The target is the competence protein ComFB from Gammaproteobacteria, or possibly one domain of it: MNFENIHNYYEKLVFERLQDEVAEKQGITDEDLLEDVACVALNRLPTRYVRYDVDTAFFMSDEERQHMEIQVAAAVDAALEYVQQNGLLHEAG

The starting binder is a nanobody of 116 residues: EVKLVESGGGLVQPGGSLRLSCAASGSISSYELIGWYRQTPGKQRDLVADILSDGLTGYGDSVKGRFTISRDNTKNTVYLQMNSLKPEDTAVYYCYGYRGINRSYWGQGTQVTVSS

The predicted pose of the binder on its target:
């Protein structure tokens, strides 16, 4: 049984936001920090499972897609602020 | 200066209702997203509900059908109507506003306690 084509669509959007906004535009490339930010953001977002090898995402309306993108932007930006202020999720203490 | 101030929390019996309010300084239509998150001790904040500037709403899986987010632009206020409350809804509820990069704002939180 192979689940490689089943994904939470929010993971894709978070990764894209981290690459396009955090890494490229802000220059924040520390992989441990980016992974912590991703975890915090994803735990604050709902789930939306899709299959990439089928056009199931084709039924996603422009409004739903826009809503998800704004949710992801907000979650990633807040997670970045959180991790930068409180240190990595694995901190001494 | 941006301020978000929550109110309406309190103690309620299971099956009861509460309405939370989040008052925003300035126009709430300037926020791309305003929402509610909740937190129990030792856990991260979880999405409860959010509303976009154009009125689209979203809900966390555990509250769909029981909670309703709305806004009143004339009062610069976002509301969370919580019905059919359960003990697992007990948490501190935070208002959150997003205006873009580095412009994320949290309120102080309001305690909701659902006690049998």
């Amino acid at each position: 049984m192979n689940f490689e084509n089943i994904h939470n669509y929010y993971e894709k959007l978070v990764f894209e936001r981290l690459q396009d906004e955090v890494a490229e535009k802000q220059g924040i490339t520390d992989e441990d920090l980016l992974e912590d930010v991703a975890c915090v953001a994803l735990n604050r977002l709902p789930t939306r499972y899709v299959r990439y090898d089928v056009d199931t995402a084709f039924f996603m309306s422009d409004e739903e897609r826009q809503h998800m993108e704004i949710q992801v932007a907000a979650a990633v930006d807040a997670a970045l602020e959180y991790v930068q202020q409180n240190g990595l999720l694995h901190e001494a203490g | 200066e941006v301020k978000l101030v929550e109110s309406g929390g309190g103690l309620v019996q299971p099956g009861g209702s509460l309405r939370l309010s989040c008052a925003a300084s300035g126009s709430i239509s300037s926020y791309e997203l305003i929402g509610w998150y909740r937190q129990t001790p030792g856990k991260q904040r979880d999405l409860v509900a959010d509303i976009l500037s154009d009125g689209l709403t979203g809900y966390g899986d555990s509250v769909k059908g029981r909670f309703t987010i709305s806004r009143d632009n004339t009062k610069n206020t976002v509301y969370l109507q919580m019905n059919s409350l359960k003990p697992e809804d007990t948490a501190v509820y935070y208002c959150y506003g997003y205006r873009g990069i580095n412009r994320s704002y949290w309120g102080q939180g309001t305690q909701v306690t659902v006690s049998s």

The site on the target is mostly helical. It runs from Glu63 and His67 through Ile70, Gln71, Ala73, Ala74, Asp77 and Ala78 to Gln84, with Arg17, Glu21, Gln26, Val40, Arg44 and the loop residue Pro46 also taking part. The nanobody meets it with all three CDR loops and some framework, numbered here sequentially rather than by an antibody scheme.

All the structures and outcomes below are model predictions, and none comes from an experiment. Each design is made from the working design, meaning the best so far, and compared with it.

Q: How does D50Y, in CDR2, fare against the starting nanobody?

A: It is predicted to fare far worse. The binder's Asp50 hydrogen-bonds to the target's His67 and Gln71, and with tyrosine there the model cannot place the nanobody reliably. A large ring probably does not fit where the short carboxylate sits.

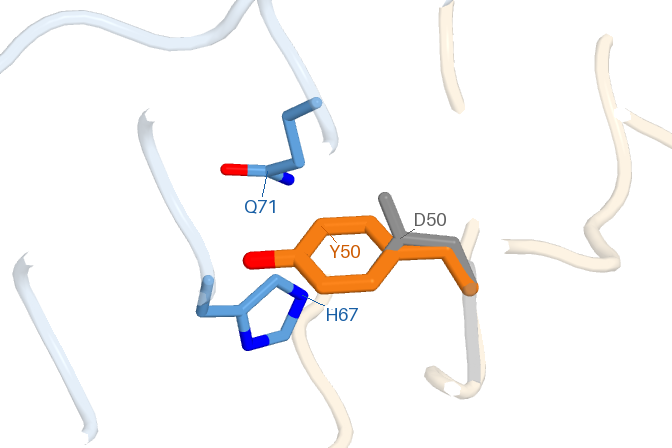
D50Y laid onto the earlier design's pose, with the old side chain gray, the new one orange, and the target's His67 and Gln71 blue. Only one of the repeated predictions is pictured each time, with dashes for its possible hydrogen bonds; the text goes by what most predictions agree on, which may be fewer bonds.

Q: Is the effect of E32N, in CDR1, on affinity positive, negative or null?

A: Essentially null, by prediction. The binder's Glu32 only grazes the target's Ile70, and asparagine does the same. Removing this peripheral negative charge makes little difference, so Glu32 stays.

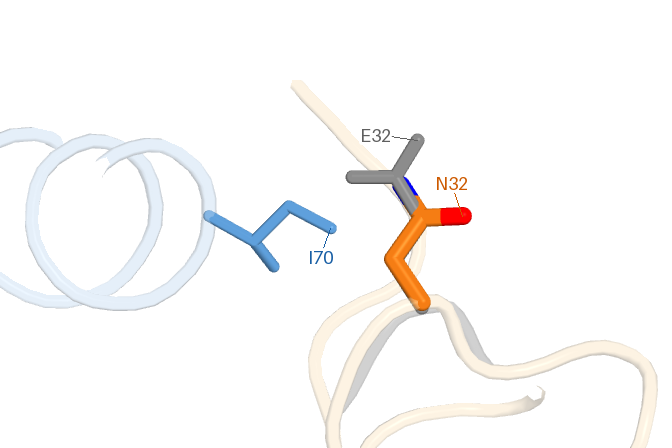
E32N beside the target's Ile70.

Q: Would D50R bind more weakly than the working design, or more strongly?

A: Far more weakly, the prediction says, and no dependable binding arrangement emerges. Arginine is long and positive, and cannot accept hydrogen bonds as aspartate does. Like tyrosine, it seems a poor match for the spot beside the target's His67 and Gln71.

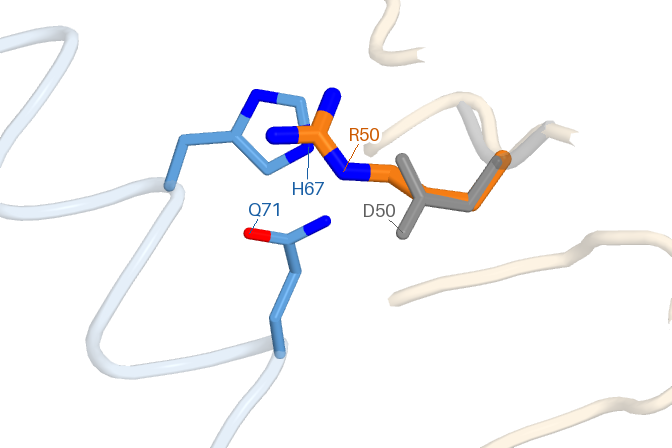
D50R laid onto the earlier design's pose, near the target's His67 and Gln71.

Q: If the binder carried E32K, would its binding get stronger?

A: Yes, predicted binding gets stronger. Lysine still only brushes the target's Ile70, so its own contacts don't explain the gain. Elsewhere, the binder's Asp61 picks up a hydrogen bond to the target's Thr47. Since neutral asparagine made little difference, a positive charge may help against this acidic target. E32K joins the working design.

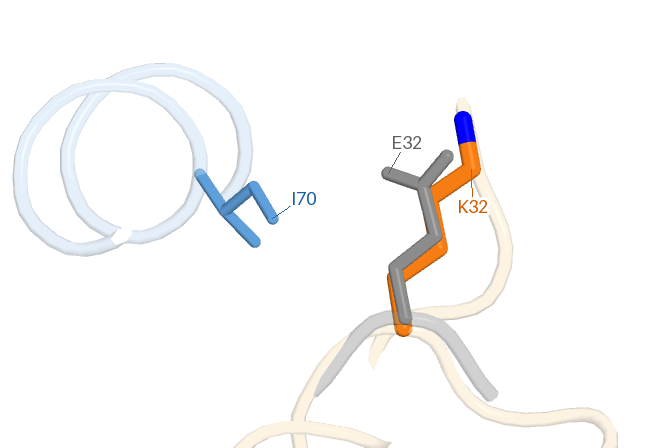
E32K beside the target's Ile70.

Q: Do L56S in CDR2 and N102R in CDR3 together tend to improve or spoil binding?

A: They improve predicted binding. The binder's Leu56 rests against the target's Glu63 and His67, whereas serine hydrogen-bonds to His67. The binder's Asn102 hardly reaches the target's Glu81, but arginine hydrogen-bonds to the target's Gln26 and Gln84, and through its backbone to Asp77. That aspartate also gains a bond from the binder's Ser104, while losing its bond to Tyr98 and its contact with Ile101.

Both new side chains plausibly suit their polar surroundings, though the credit cannot be divided between them. Both changes are carried forward.

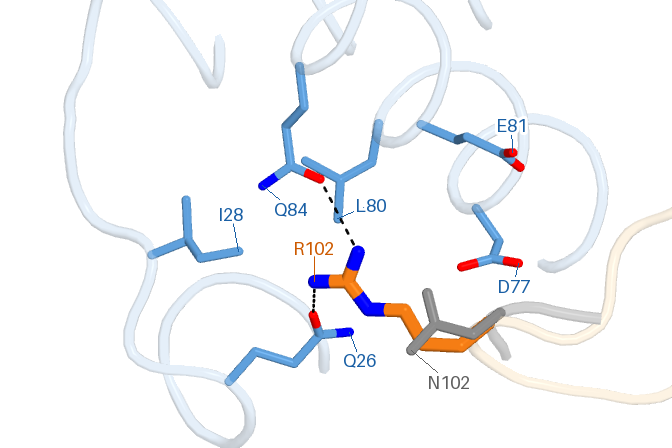
N102R among the target's Gln26, Asp77, Glu81 and Gln84.

Q: Can Y98F, in CDR3, out-bind the working design?

A: No, the prediction is roughly a tie. Phenylalanine covers the target's Ala73, Ala74 and Asp77 just as tyrosine does, and the binder's Tyr37 gains contact with the target's Arg44. The hydroxyl of Tyr98, no longer bonded to Asp77, appears dispensable. The working design is unchanged.

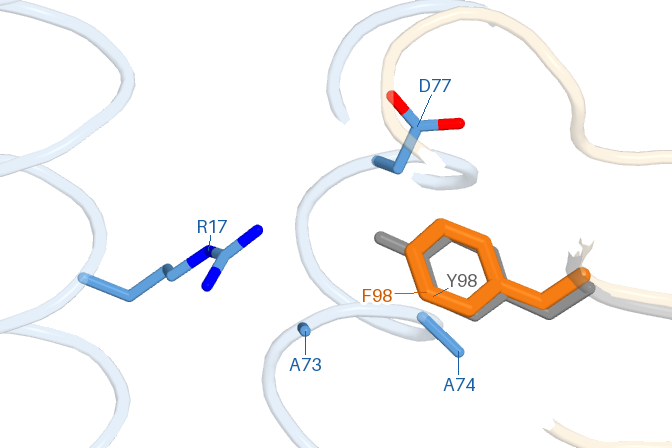
Y98F with the target's Arg17, Ala73, Ala74 and Asp77.

Q: How does Y98W fare against the working design?

A: It fares better in the prediction. Tryptophan lies over the same target residues, Ala73, Ala74 and Asp77, and adds a hydrogen bond to Asp77, while the binder's Ser104 gives up its own. Small alanines leave room for a broad ring, and the indole NH can donate to a carboxylate, which may be why it beats tyrosine when phenylalanine does not. Y98W is kept.

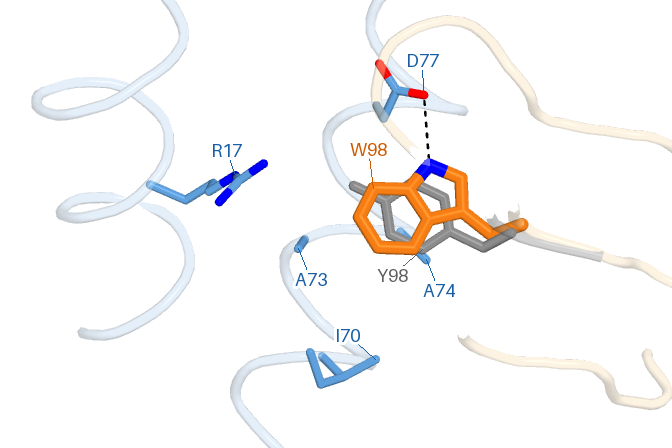
Y98W with the target's Ile70, Ala73, Ala74 and Asp77.

Q: Is the effect of Y96S, in CDR3, positive, negative or null?

A: Strongly negative for predicted affinity. The binder's Tyr96 hydrogen-bonds to the backbone of the target's Ala74 and leans on Ala78. Serine, presumably too short, makes no lasting contact. The binder's Ile101 also loses the target's Glu21, and Arg102 loses its backbone bond to the target's Asp77. A new salt bridge from the binder's Arg103 to the target's Glu81 does not compensate.

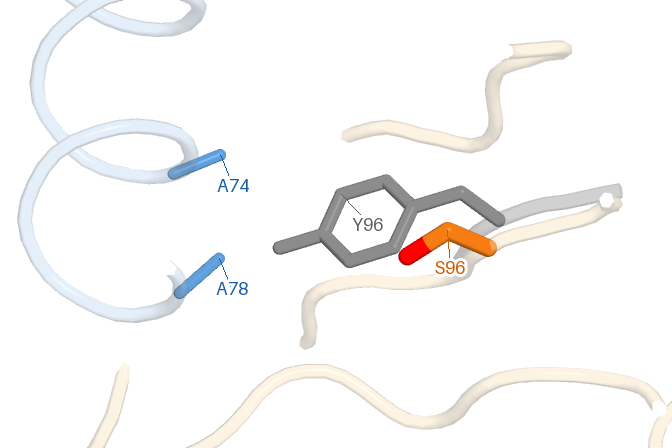
Y96S near the target's Ala74 and Ala78.

Q: Would S56L with I101Q, in CDR3, bind more weakly or more strongly?

A: Much more weakly, according to the model. Restoring the binder's Leu56 trades the hydrogen bond to the target's His67 for contact with Glu63. The binder's Ile101 nestles against the target's Glu21, while glutamine leaves it and only skims Asp77. Either loss, or both, could be responsible.

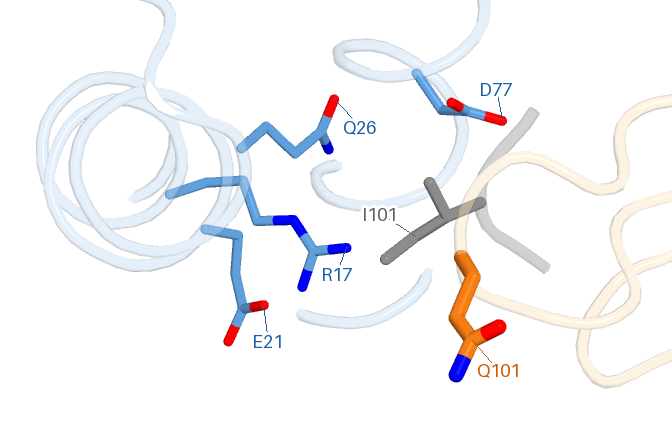
I101Q with the target's Arg17, Glu21, Gln26 and Asp77.

Q: If the binder carried R102Y, would its binding get stronger?

A: No, it is predicted to weaken sharply. Tyrosine keeps the backbone bond to the target's Asp77, and both touches and hydrogen-bonds to Gln26. But arginine's bond to the target's Gln84 goes, as does the contact between the binder's Ile101 and the target's Glu21. A rigid, neutral ring seems a poor substitute for a flexible cation near so many acidic residues.

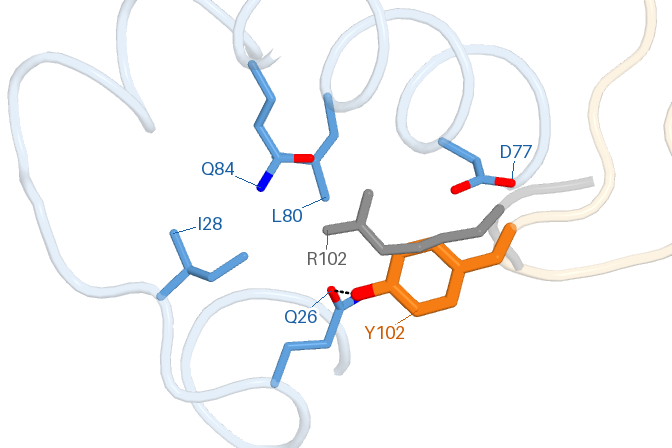
R102Y among the target's Gln26, Asp77, Leu80 and Gln84.

Q: Does Y96N tend to improve or spoil binding?

A: It spoils predicted binding badly. Asparagine holds on to no part of the target, so tyrosine's contacts with the target's Ala74 and Ala78 vanish. As with serine, an ability to hydrogen-bond seems of little use without the reach.

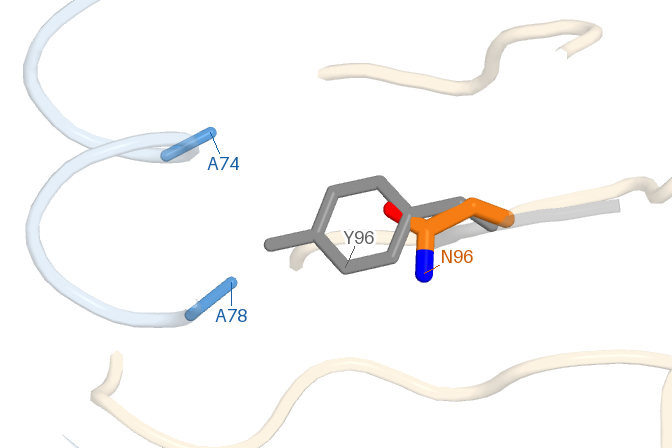
Y96N near the target's Ala74 and Ala78.

Q: Can S56Y out-bind the working design?

A: No, they come out about level in the model. Tyrosine replaces serine's hydrogen bond to the target's His67 with contact against Glu63 and His67, and the binder's Ser104 regains its bond to the target's Asp77. Position 56 apparently accepts quite different sizes. Ser56 stays.

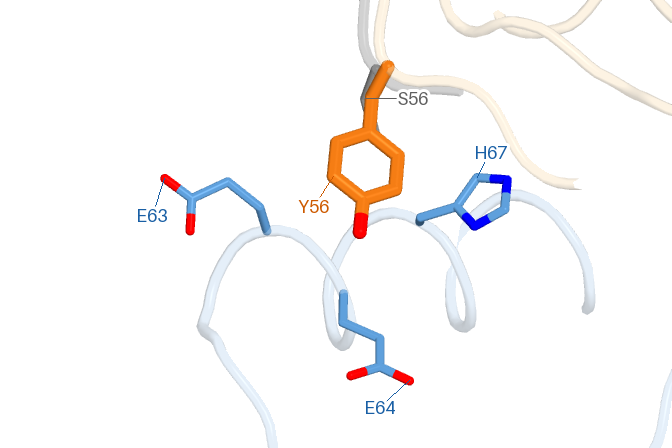
S56Y with the target's Glu63, Glu64 and His67.

Q: How does T57S, in CDR2, fare?

A: About equally, by prediction. Threonine and serine both make only glancing contact with the target's His67, so the lost methyl group probably contributes little. Thr57 remains in the working design.

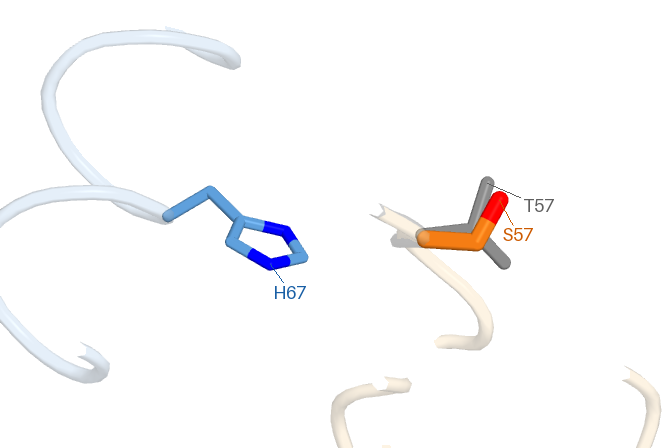
T57S beside the target's His67.

Q: Is the combined effect of Y96H and I101L positive, negative or null?

A: Close to null for computed affinity. Histidine lacks tyrosine's backbone bond and only lightly touches the target's Ala74 and Ala78, while the binder's Leu33 gains contact with Ala74. Leucine rests against the target's Glu21 as isoleucine did.

A flat ring at 96 may preserve enough of tyrosine's shape, although a gain from leucine could be masking a loss. Neither change is kept.

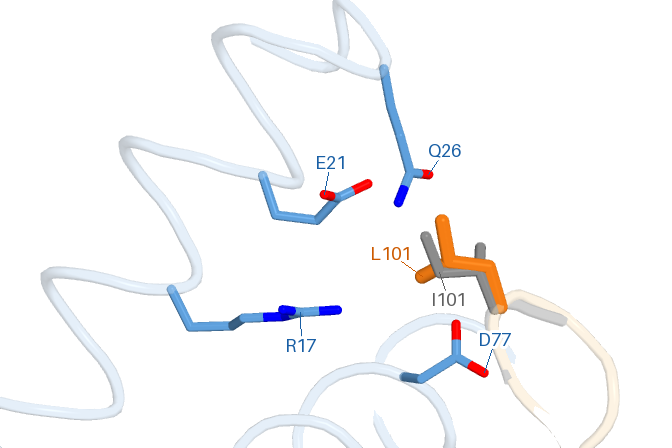
I101L with the target's Arg17, Glu21, Gln26 and Asp77.

Q: Would Y96V with R102Q bind more weakly or more strongly?

A: Far more weakly, in the prediction, and the model settles on no trustworthy complex. Valine lacks the ring and hydroxyl that meet the target's Ala74 and Ala78. Glutamine is neutral and shorter than the arginine that reaches the target's Gln84. The damage cannot be assigned to either change alone.

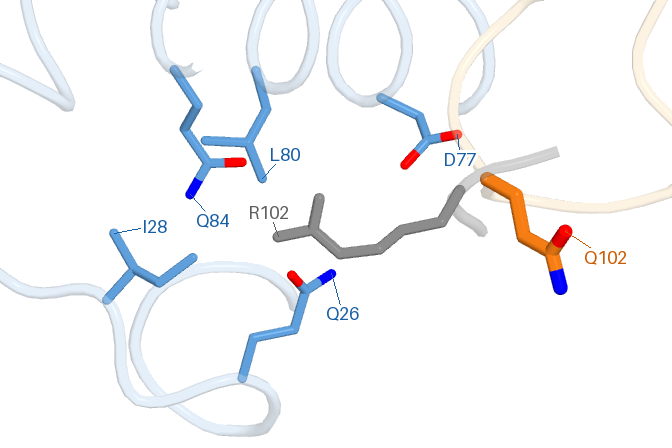
R102Q laid onto the earlier design's pose, near the target's Gln26, Asp77 and Gln84.

Q: If the binder carried R102F, would its binding get stronger?

A: No, predicted binding falls a long way. Phenylalanine sits against the target's Gln26 and retains the backbone bond to Asp77, but it cannot hydrogen-bond to Gln84. Both rings tried here keep that backbone bond and still lose, which suggests that arginine's side chain matters in itself.

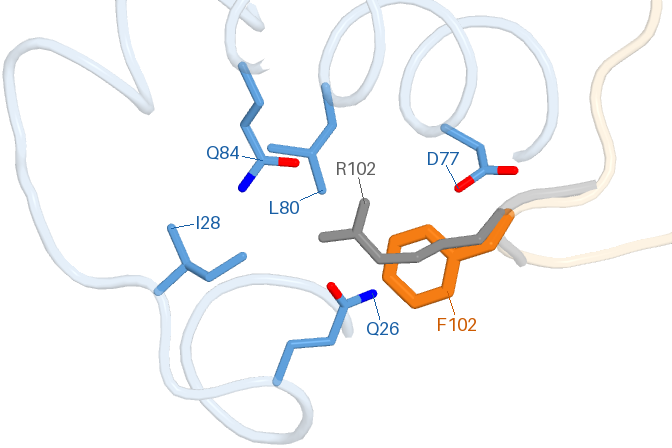
R102F among the target's Gln26, Asp77, Leu80 and Gln84.

Q: Does Y96R tend to improve or spoil binding?

A: It is predicted to spoil it severely, leaving the nanobody's position uncertain. Arginine has the length that serine and asparagine lack, so reach alone is evidently not enough. Its charge probably suits neither the target's nonpolar Ala74 and Ala78 nor the nearby Arg44.

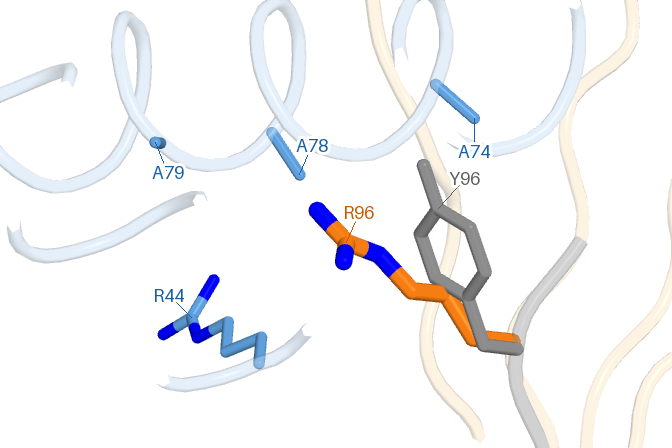
Y96R laid onto the earlier design's pose, near the target's Arg44, Ala74, Ala78 and Ala79.

Q: Can G58H, in CDR2, out-bind the working design?

A: No, it is predicted to fall far short. Glycine scarcely meets the target's His67, while histidine presses against Gln71. The binder's Asp50 then loses its bond to His67 and its close fit against Gln71, suggesting that the new ring crowds it. New bonds from the binder's Asp54 to the target's His67, and from the binder's Ser104 to the target's Asp77, do not make up for this.

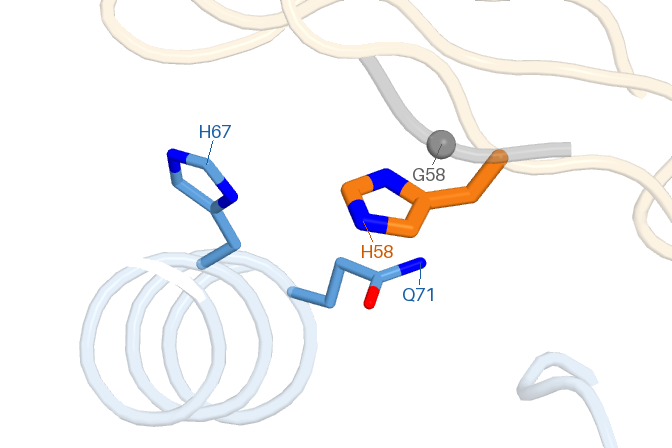
G58H with the target's His67 and Gln71.

The best design overall carries E32K, L56S, Y98W and N102R. It is predicted to bind far better than the starting nanobody, with moderate confidence in the modelled interface.

Its sequence is: EVKLVESGGGLVQPGGSLRLSCAASGSISSYKLIGWYRQTPGKQRDLVADILSDGSTGYGDSVKGRFTISRDNTKNTVYLQMNSLKPEDTAVYYCYGWRGIRRSYWGQGTQVTVSS

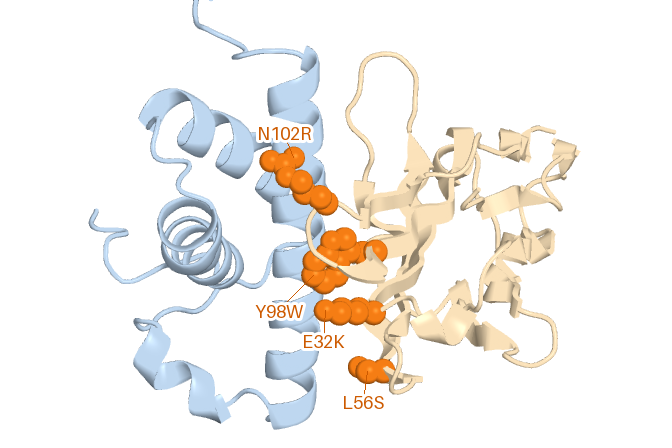
The whole final complex, with the target pale blue, the binder pale orange, and side chains that differ from the start as orange spheres.

The predictions favor a binder that covers the target's alanine-rich patch with rings and meets the polar residues around it with hydrogen bonds. In CDR3, that means tryptophan at 98, over the target's Ala73 and Ala74 and bonded to Asp77, and tyrosine at 96, against Ala74 and Ala78. Histidine at 96 holds level only in a design that also carries I101L. Arginine is favored at 102, reaching the target's Gln84, and a branched hydrophobic side chain at 101, beside the target's Glu21, is a reasonable though less isolated preference.

In CDR2, the predictions favor the short, acidic Asp50 facing the target's His67 and Gln71, with Gly58 leaving it room. Position 56 takes serine or tyrosine, and 57 takes threonine or serine. Lysine is preferred at 32 in CDR1, perhaps for its charge. The binder's Leu33, Tyr37, Leu47 and Leu52 also line the interface, but are never varied.

What the predictions argue against is bulk at 50 or 58, a short polar side chain or arginine at 96, and an aromatic ring in place of Arg102.